# Editing a nanobody against an archaeal FeoC domain protein

The target was an HTH-type transcriptional regulator FeoC domain-containing protein from a Thermoprotei archaeon.

Target sequence: MVFNKILAILRMLNEEKTVDTYVISRKLRIPIEEVESLLGLLLSHGYIEQKEVAVSCHECPLRHSCPVAGRDTMRVYTITSKGKNLLEKRLRS

Starting nanobody, numbered sequentially along its chain: QVQLVESGGGLVQPGGSLRLSCAASRSITNHNIVGWYRQAPGKERESVASHLTYFPPEYADSVKGRFTISRDNAKNTVYLQMNSLKPEDTAVYYCTTFNLALGEGSWGQGTQVTVSS

Backbone model:
Amino acid sequence: MVFNKILAILRMLNEEKTVDTYVISRKLRIPIEEVESLLGLLLSHGYIEQKEVAVSCHECPLRHSCPVAGRDTMRVYTITSKGKNLLEKRLRS
Amino acid sequence: QVQLVESGGGLVQPGGSLRLSCAASRSITNHNIVGWYRQAPGKERESVASHLTYFPPEYADSVKGRFTISRDNAKNTVYLQMNSLKPEDTAVYYCTTFNLALGEGSWGQGTQVTVSS
Repeated sequence: MVFNKILAILRMLNEEKTVDTYVISRKLRIPIEEVESLLGLLLSHGYIEQKEVAVSCHECPLRHSCPVAGRDTMRVYTITSKGKNLLEKRLRS
Repeated sequence: QVQLVESGGGLVQPGGSLRLSCAASRSITNHNIVGWYRQAPGKERESVASHLTYFPPEYADSVKGRFTISRDNAKNTVYLQMNSLKPEDTAVYYCTTFNLALGEGSWGQGTQVTVSS
């Protein structure tokens, strides 16, 4: 049911540092479009945060001389204190 | 704090229908999630129906096509229409609502449904 899916996503984020939508979809067996919709809901209500992190070659000898930052970003999700509080309360109901 | 009181349970024969009501003590218009759970003797509580505002309702496989969740915000009430009842539907039925913005939710005390000849 939908609330159980929300708790499962929050639990997964609480246990892992960074998780993308494809990992969530495969591990929880939830269609990717539904995962994206639930993540949007969780973001809008403050249960999770979205951060874009740069993918960089820290050991690249030309890193500082590159005139164009061709770095890709990746989207990661982290649980907030509000999200952790929801997880802690759900087990007692 | 929202208090929930279920009603509409009772004894019914197999194939019968019941409509459960869940009256809220305060407005539940801002409660994004409403749901019905049930617990039979000696079994764990299981989700029966849930509805997240703007999403399709979800049902347990055992009740799909027979049960319908709905709500009437003007009456502060959540409903469960139960048709084609089976003895396996015998349980205490609990209503729940949840406000995602506040992170707050409530449970009712339950109403007994007994399906028996």

All structures and binding outcomes here are computed predictions, with no experimental measurement behind them.

## Design 1: G103S

Gly103, in the binder's CDR3 loop, only grazed the target's Tyr47, Lys82 and Lys89. With serine in its place, the design came out ahead of the starting nanobody in the prediction and became the baseline for further edits.

Ser103 brushed the same residues and also the target's Leu86, all lightly. Serine adds a small polar side chain and allows less backbone freedom than glycine, so it may have steadied the loop, but the contacts alone did not explain the gain.

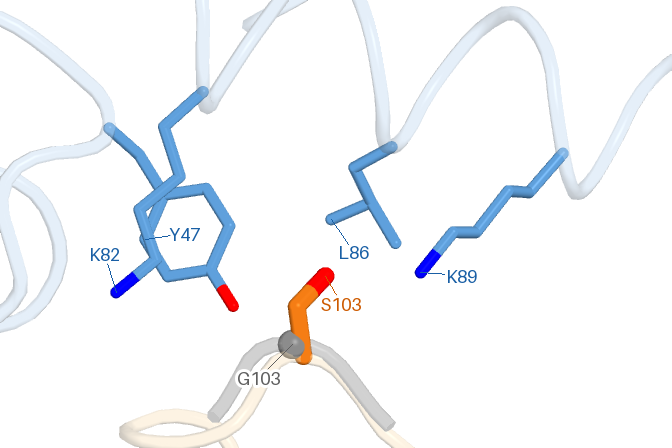
G103S beside target Tyr47, Lys82, Leu86 and Lys89, with the old side chain in gray, the new one in orange and the target's residues in blue. Each close-up shows one of several predicted models, with close polar atoms joined by dashes; some don't hold up in repeat predictions, and the text doesn't count them.

## Design 2: H31I

His31, in the binder's CDR1, had no lasting contact with the target. Exchanging it for isoleucine was predicted to be tolerated, with little change either way, and the baseline kept its histidine.

Ile31 was equally out of touch with the target. A hydrophobic side chain generally helps binding when it can be buried against a partner, and this one apparently found none.

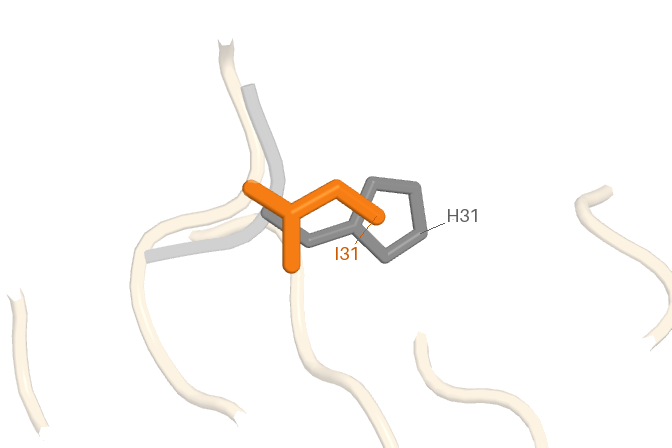
H31I, with no target residue near enough to be drawn.

## Design 3: L52T

The binder's Leu52, in CDR2, rested against Val2 and Leu41, both in helices of the target. The threonine design scored far below the baseline and was set aside.

The nanobody no longer had a reliably predicted placement on the target, so no new contacts could be read. Threonine is shorter and more polar than leucine, and probably made a poor match for these nonpolar side chains.

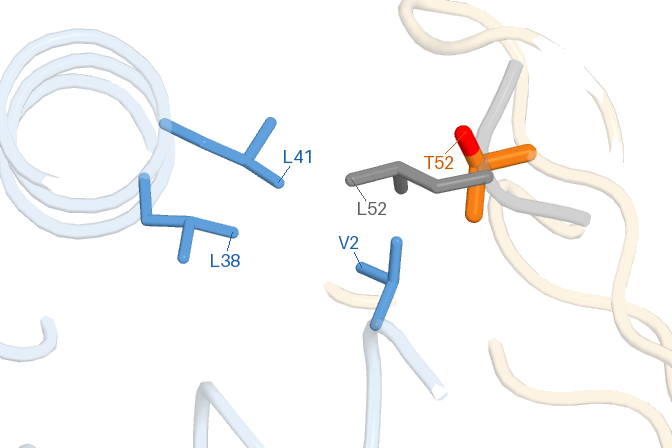
L52T with target Val2, Leu38 and Leu41.

## Design 4: I33F

Ile33, in the binder's CDR1, lay against the ring of the target's Phe3. Replacing it with phenylalanine was predicted to weaken binding severely, and the edit was dropped.

No dependable arrangement of the complex emerged. Aromatic rings often pair well, but they need room and a suitable angle. The larger, flat side chain may have fitted less well in the space that isoleucine occupied.

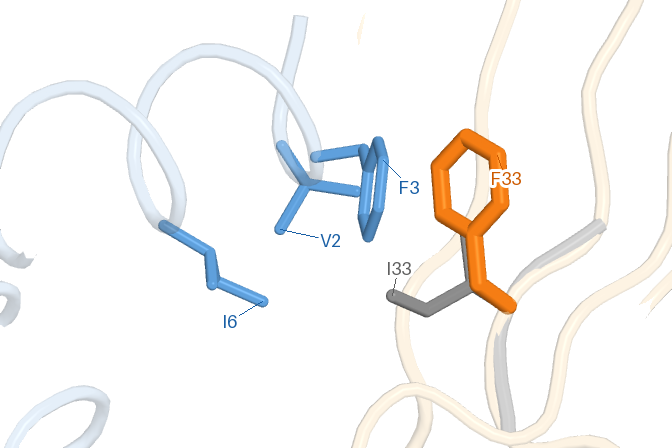
I33F, laid onto the baseline's pose, with target Val2, Phe3 and Ile6.

## Design 5: I33V

The binder's Ile33, the neighbor of target Phe3, was next shortened to valine. This design fell far behind in the prediction, and isoleucine stayed.

Again the model could not place the nanobody with confidence. Valine keeps isoleucine's branching and nonpolar character and lacks only a methylene group. Since both a larger and a smaller side chain had fared badly, the position seemed to need a close match in shape as well as hydrophobicity.

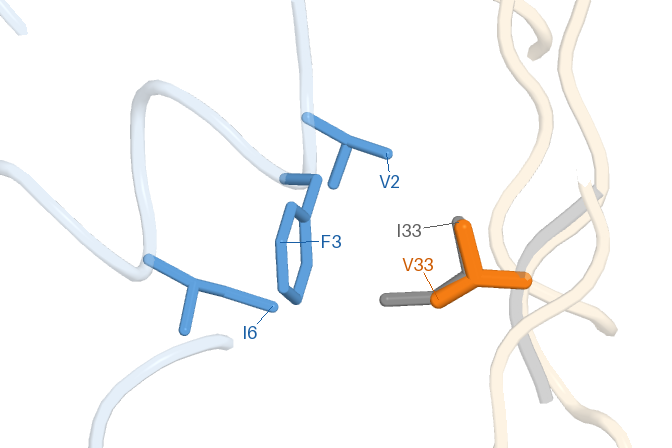
I33V, laid onto the baseline's pose, with target Val2, Phe3 and Ile6.

## Design 6: E58I

Glu58, in the binder's CDR2, lay against the target's Met1 and Val2, hydrogen-bonded to the Val2 backbone and formed a salt bridge with Lys5. It also sat near the target's Glu34, which carries the same charge. With isoleucine here, the modelled interaction became much weaker, and the baseline was retained.

The design had no trustworthy binding geometry. Isoleucine would remove any repulsion from Glu34, but its side chain can form neither the hydrogen bond nor the salt bridge. Those attractions were probably worth much more than the repulsion cost.

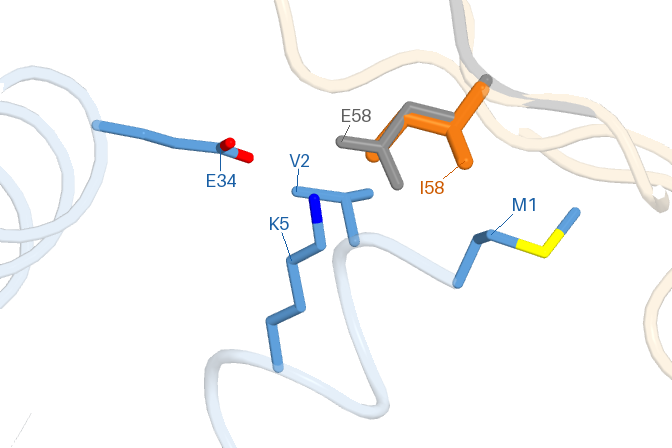
E58I, laid onto the baseline's pose, with target Met1, Val2, Lys5 and Glu34.

## Design 7: Y59I

The binder's Tyr59, also in CDR2, made only glancing contact with the target's Met1. An isoleucine at this position scored below the baseline and was not kept.

Ile59 touched Met1 just as lightly, so the contacts gave no reason for the loss. Possibly a side chain branched close to the backbone disturbed the strand that also carries Glu58.

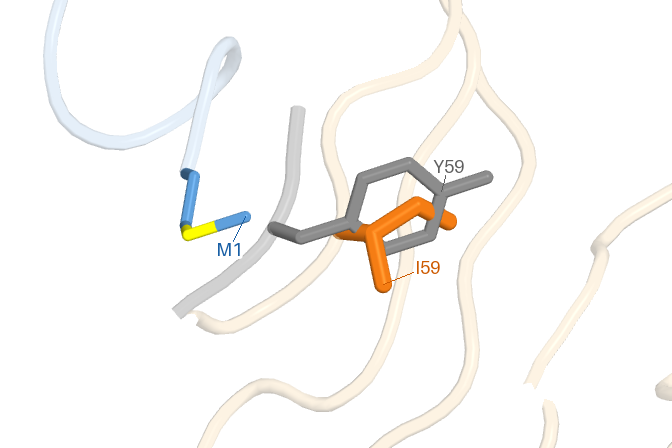
Y59I with target Met1.

## Design 8: F55T

Phe55, in the binder's CDR2, leaned on the target's Ser37. Changing it to threonine was predicted to strengthen binding, and this design, carrying G103S and F55T, became the baseline.

Thr55 made no persistent contact with the target, so the gain came without a replacement interaction. A large nonpolar ring has little to gain from a small polar serine, and removing it may have let the rest of the loop settle more comfortably.

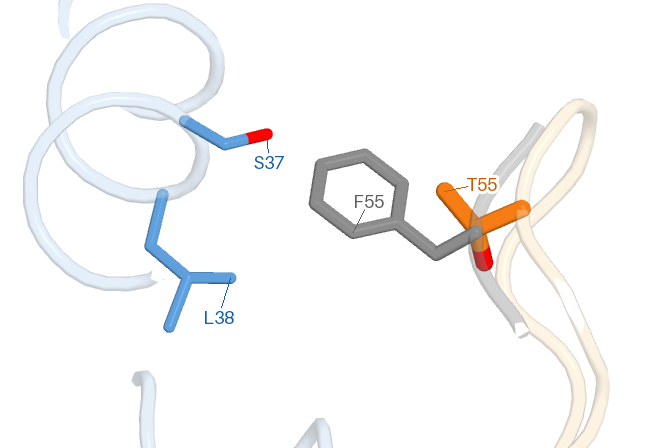
F55T with target Ser37 and Leu38.

## Design 9: S50D

Ser50, in the binder's CDR2, sat against the target's Met1 and hydrogen-bonded to the backbone of Val2. Aspartate here was predicted to be advantageous, and S50D joined G103S and F55T in the baseline.

Asp50 lay against both Met1 and Val2 and formed hydrogen bonds to the backbone of Val2 and Phe3. The binder's Glu58 also gained a hydrogen bond to the Met1 backbone. The target's Val2 and Phe3 lie at the beginning of a helix, where backbone NH groups lack partners within the helix itself. A carboxylate is well suited to capping such groups, which probably accounted for the improvement.

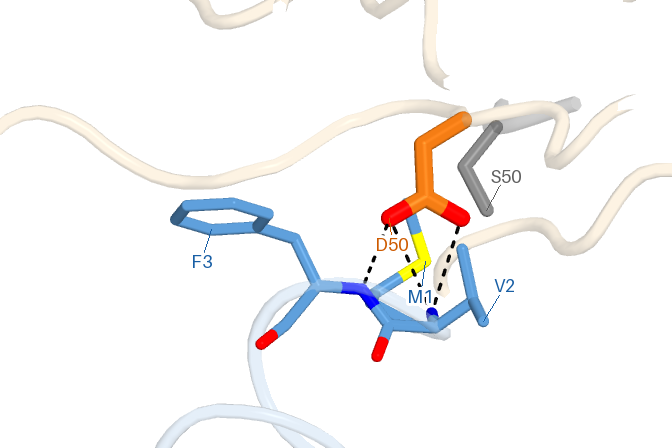
S50D with target Met1, Val2 and Phe3.

## Design 10: I33F

The binder's Ile33 still rested on target Phe3 when phenylalanine was tried again, now alongside Thr55 and Asp50. The design came out behind the baseline in the prediction, though less dramatically than before, and was discarded.

This time the complex could be modelled, with Phe33 against both Val2 and Phe3 of the target. The intervening edits may together have helped hold the nanobody in place. Even so, the ring's broader contact did not appear to make up for the loss of isoleucine's fit.

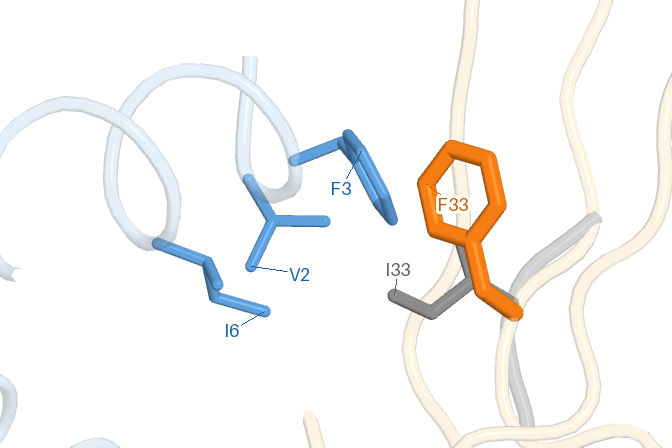
I33F with target Val2, Phe3 and Ile6.

## Design 11: Y59D

Tyr59 of the binder, still only skimming the target's Met1, was replaced with aspartate. The design scored about level with the baseline, which remained unchanged.

Asp59 kept the same faint contact. The aromatic ring therefore seemed dispensable, and the earlier loss with isoleucine more likely reflected something about isoleucine itself. Unlike the aspartate at position 50, this one found no hydrogen-bond partner on the target.

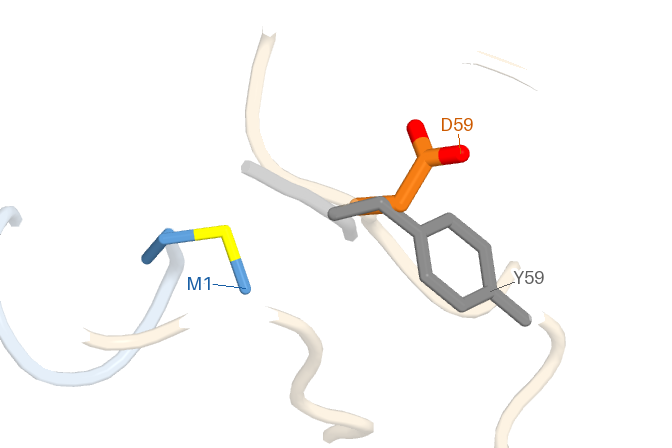
Y59D with target Met1.

## Design 12: L100S

Leu100, in the binder's CDR3, nestled against the target's Leu41, His45 and Tyr47, while its backbone hydrogen-bonded to Tyr47 and Lys82. Serine at this position was predicted to be highly damaging and was not adopted.

The prediction failed to settle on a convincing complex. Serine has the same backbone groups but is too small to cover the surface formed by a leucine and these ring-bearing residues. Losing that packing probably removed an anchor of the loop.

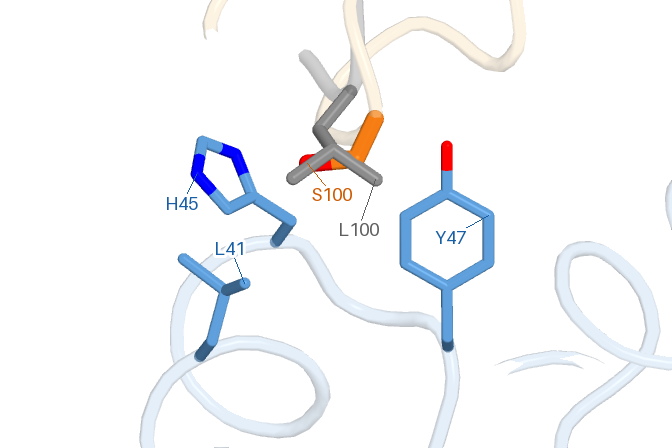
L100S, laid onto the baseline's pose, with target Leu41, His45 and Tyr47.

## Design 13: N99E

The binder's Asn99, in CDR3, had only a marginal contact with the target's Tyr47. Glutamate left the modelled interaction essentially unchanged, and the baseline kept asparagine.

Glu99 likewise just brushed Tyr47. It formed no salt bridge with the target's Lys82 or Lys89, suggesting that the added charge was poorly placed to use them.

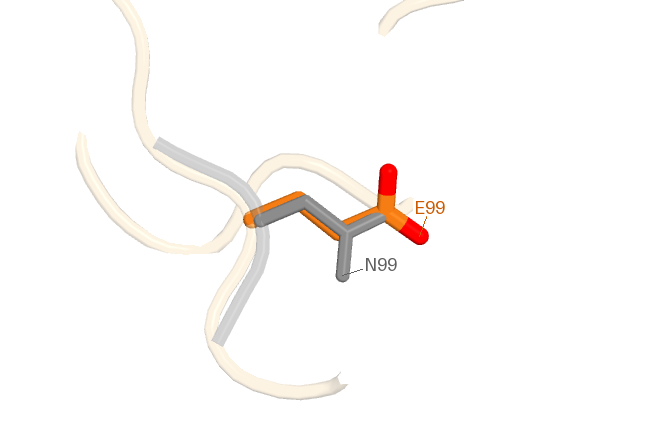
N99E, with no target residue close enough to be shown.

## Design 14: N99I

Asn99 of the binder, at the fringe of target Tyr47, was then changed to isoleucine. The prediction put this design neither ahead nor behind to any clear degree, so the baseline stood.

Ile99 made the same slight contact. Neutral polar, charged and nonpolar side chains had all performed alike here, which suggested that this side chain contributed little despite lying between the binder's well-packed Phe98 and Leu100.

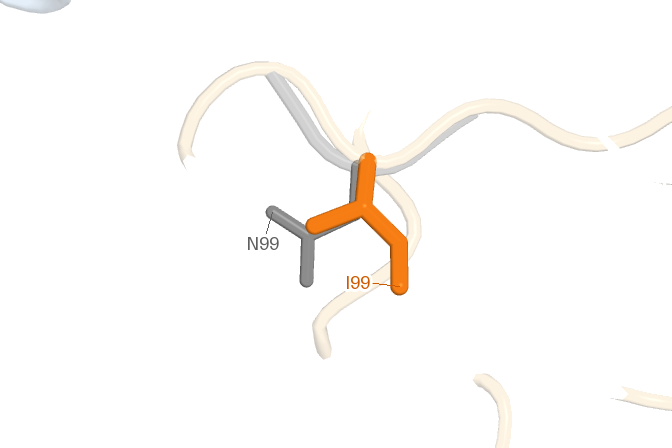
N99I, with no target residue within drawing distance.

## Design 15: L100A

The binder's Leu100, seated against target Leu41, His45 and Tyr47, was trimmed to alanine. The modelled interaction weakened sharply, and leucine was retained.

As with serine, the nanobody's position on the target became uncertain. Alanine is nonpolar, so serine's hydroxyl was unlikely to have been the main problem in the earlier design. Both edits removed most of the leucine side chain, pointing to a need for its bulk and reach.

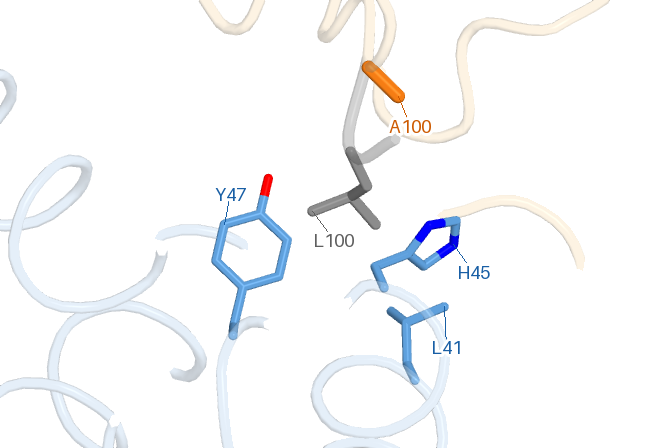
L100A, laid onto the baseline's pose, with target Leu41, His45 and Tyr47.

## Design 16: L52F

Leu52 of the binder, in contact with target Val2 and Leu41, was enlarged to phenylalanine. The design scored far below the baseline and was not carried forward.

No credible docked structure resulted. Phenylalanine preserves hydrophobicity, but its rigid ring may have been too bulky for the site. Together with the threonine result, this suggested that the surface between these helices suited leucine's particular size and shape.

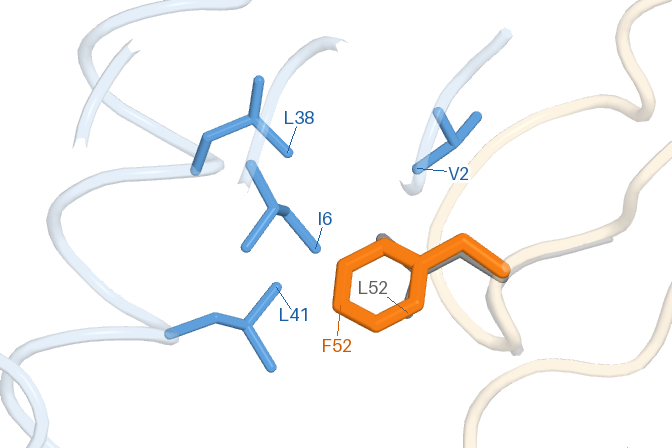
L52F with target Val2, Ile6, Leu38 and Leu41.

## The best design and what the target favors

Design 9, with G103S, F55T and S50D, was the best overall. It scored far above the starting nanobody, although confidence in its predicted interface was only moderate.

Final sequence: QVQLVESGGGLVQPGGSLRLSCAASRSITNHNIVGWYRQAPGKERESVADHLTYTPPEYADSVKGRFTISRDNAKNTVYLQMNSLKPEDTAVYYCTTFNLALSEGSWGQGTQVTVSS

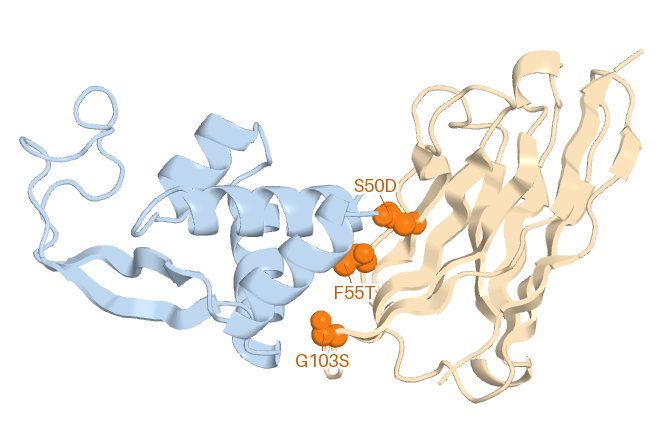
The whole final complex, with the target in pale blue, the binder in pale orange and the side chains that differ from the start as orange spheres.

The predictions favored closely fitted aliphatic side chains at the binder's main packing positions: Ile33 against target Phe3, Leu52 against Val2 and Leu41, and Leu100 against Leu41, His45 and Tyr47. The binder's Phe98 also rested on target Phe3 and Leu86, and its framework Ser47 on Met1, but neither was varied.

At the target's N-terminus, the predictions favored carboxylates. The binder's Asp50 and Glu58 together hydrogen-bonded to the backbone from Met1 to Phe3, and Glu58 paired with Lys5, appearing worth keeping despite the nearby Glu34.

Small polar residues did better than the originals at binder positions 55 and 103. In the final model, Ser103 lay against target Tyr47 and hydrogen-bonded to it, while its backbone bonded to Lys89, interactions not seen when it was first introduced. The backbone of the binder's Leu100 and Ala101 further tied CDR3 to target Lys82.

The edits tried at binder positions 31 and 99, and aspartate at 59, made little difference. The predictions argued against shrinking Ile33, Leu52 or Leu100, putting phenylalanine at 33, 52 or 55, and introducing isoleucine at 58 or 59.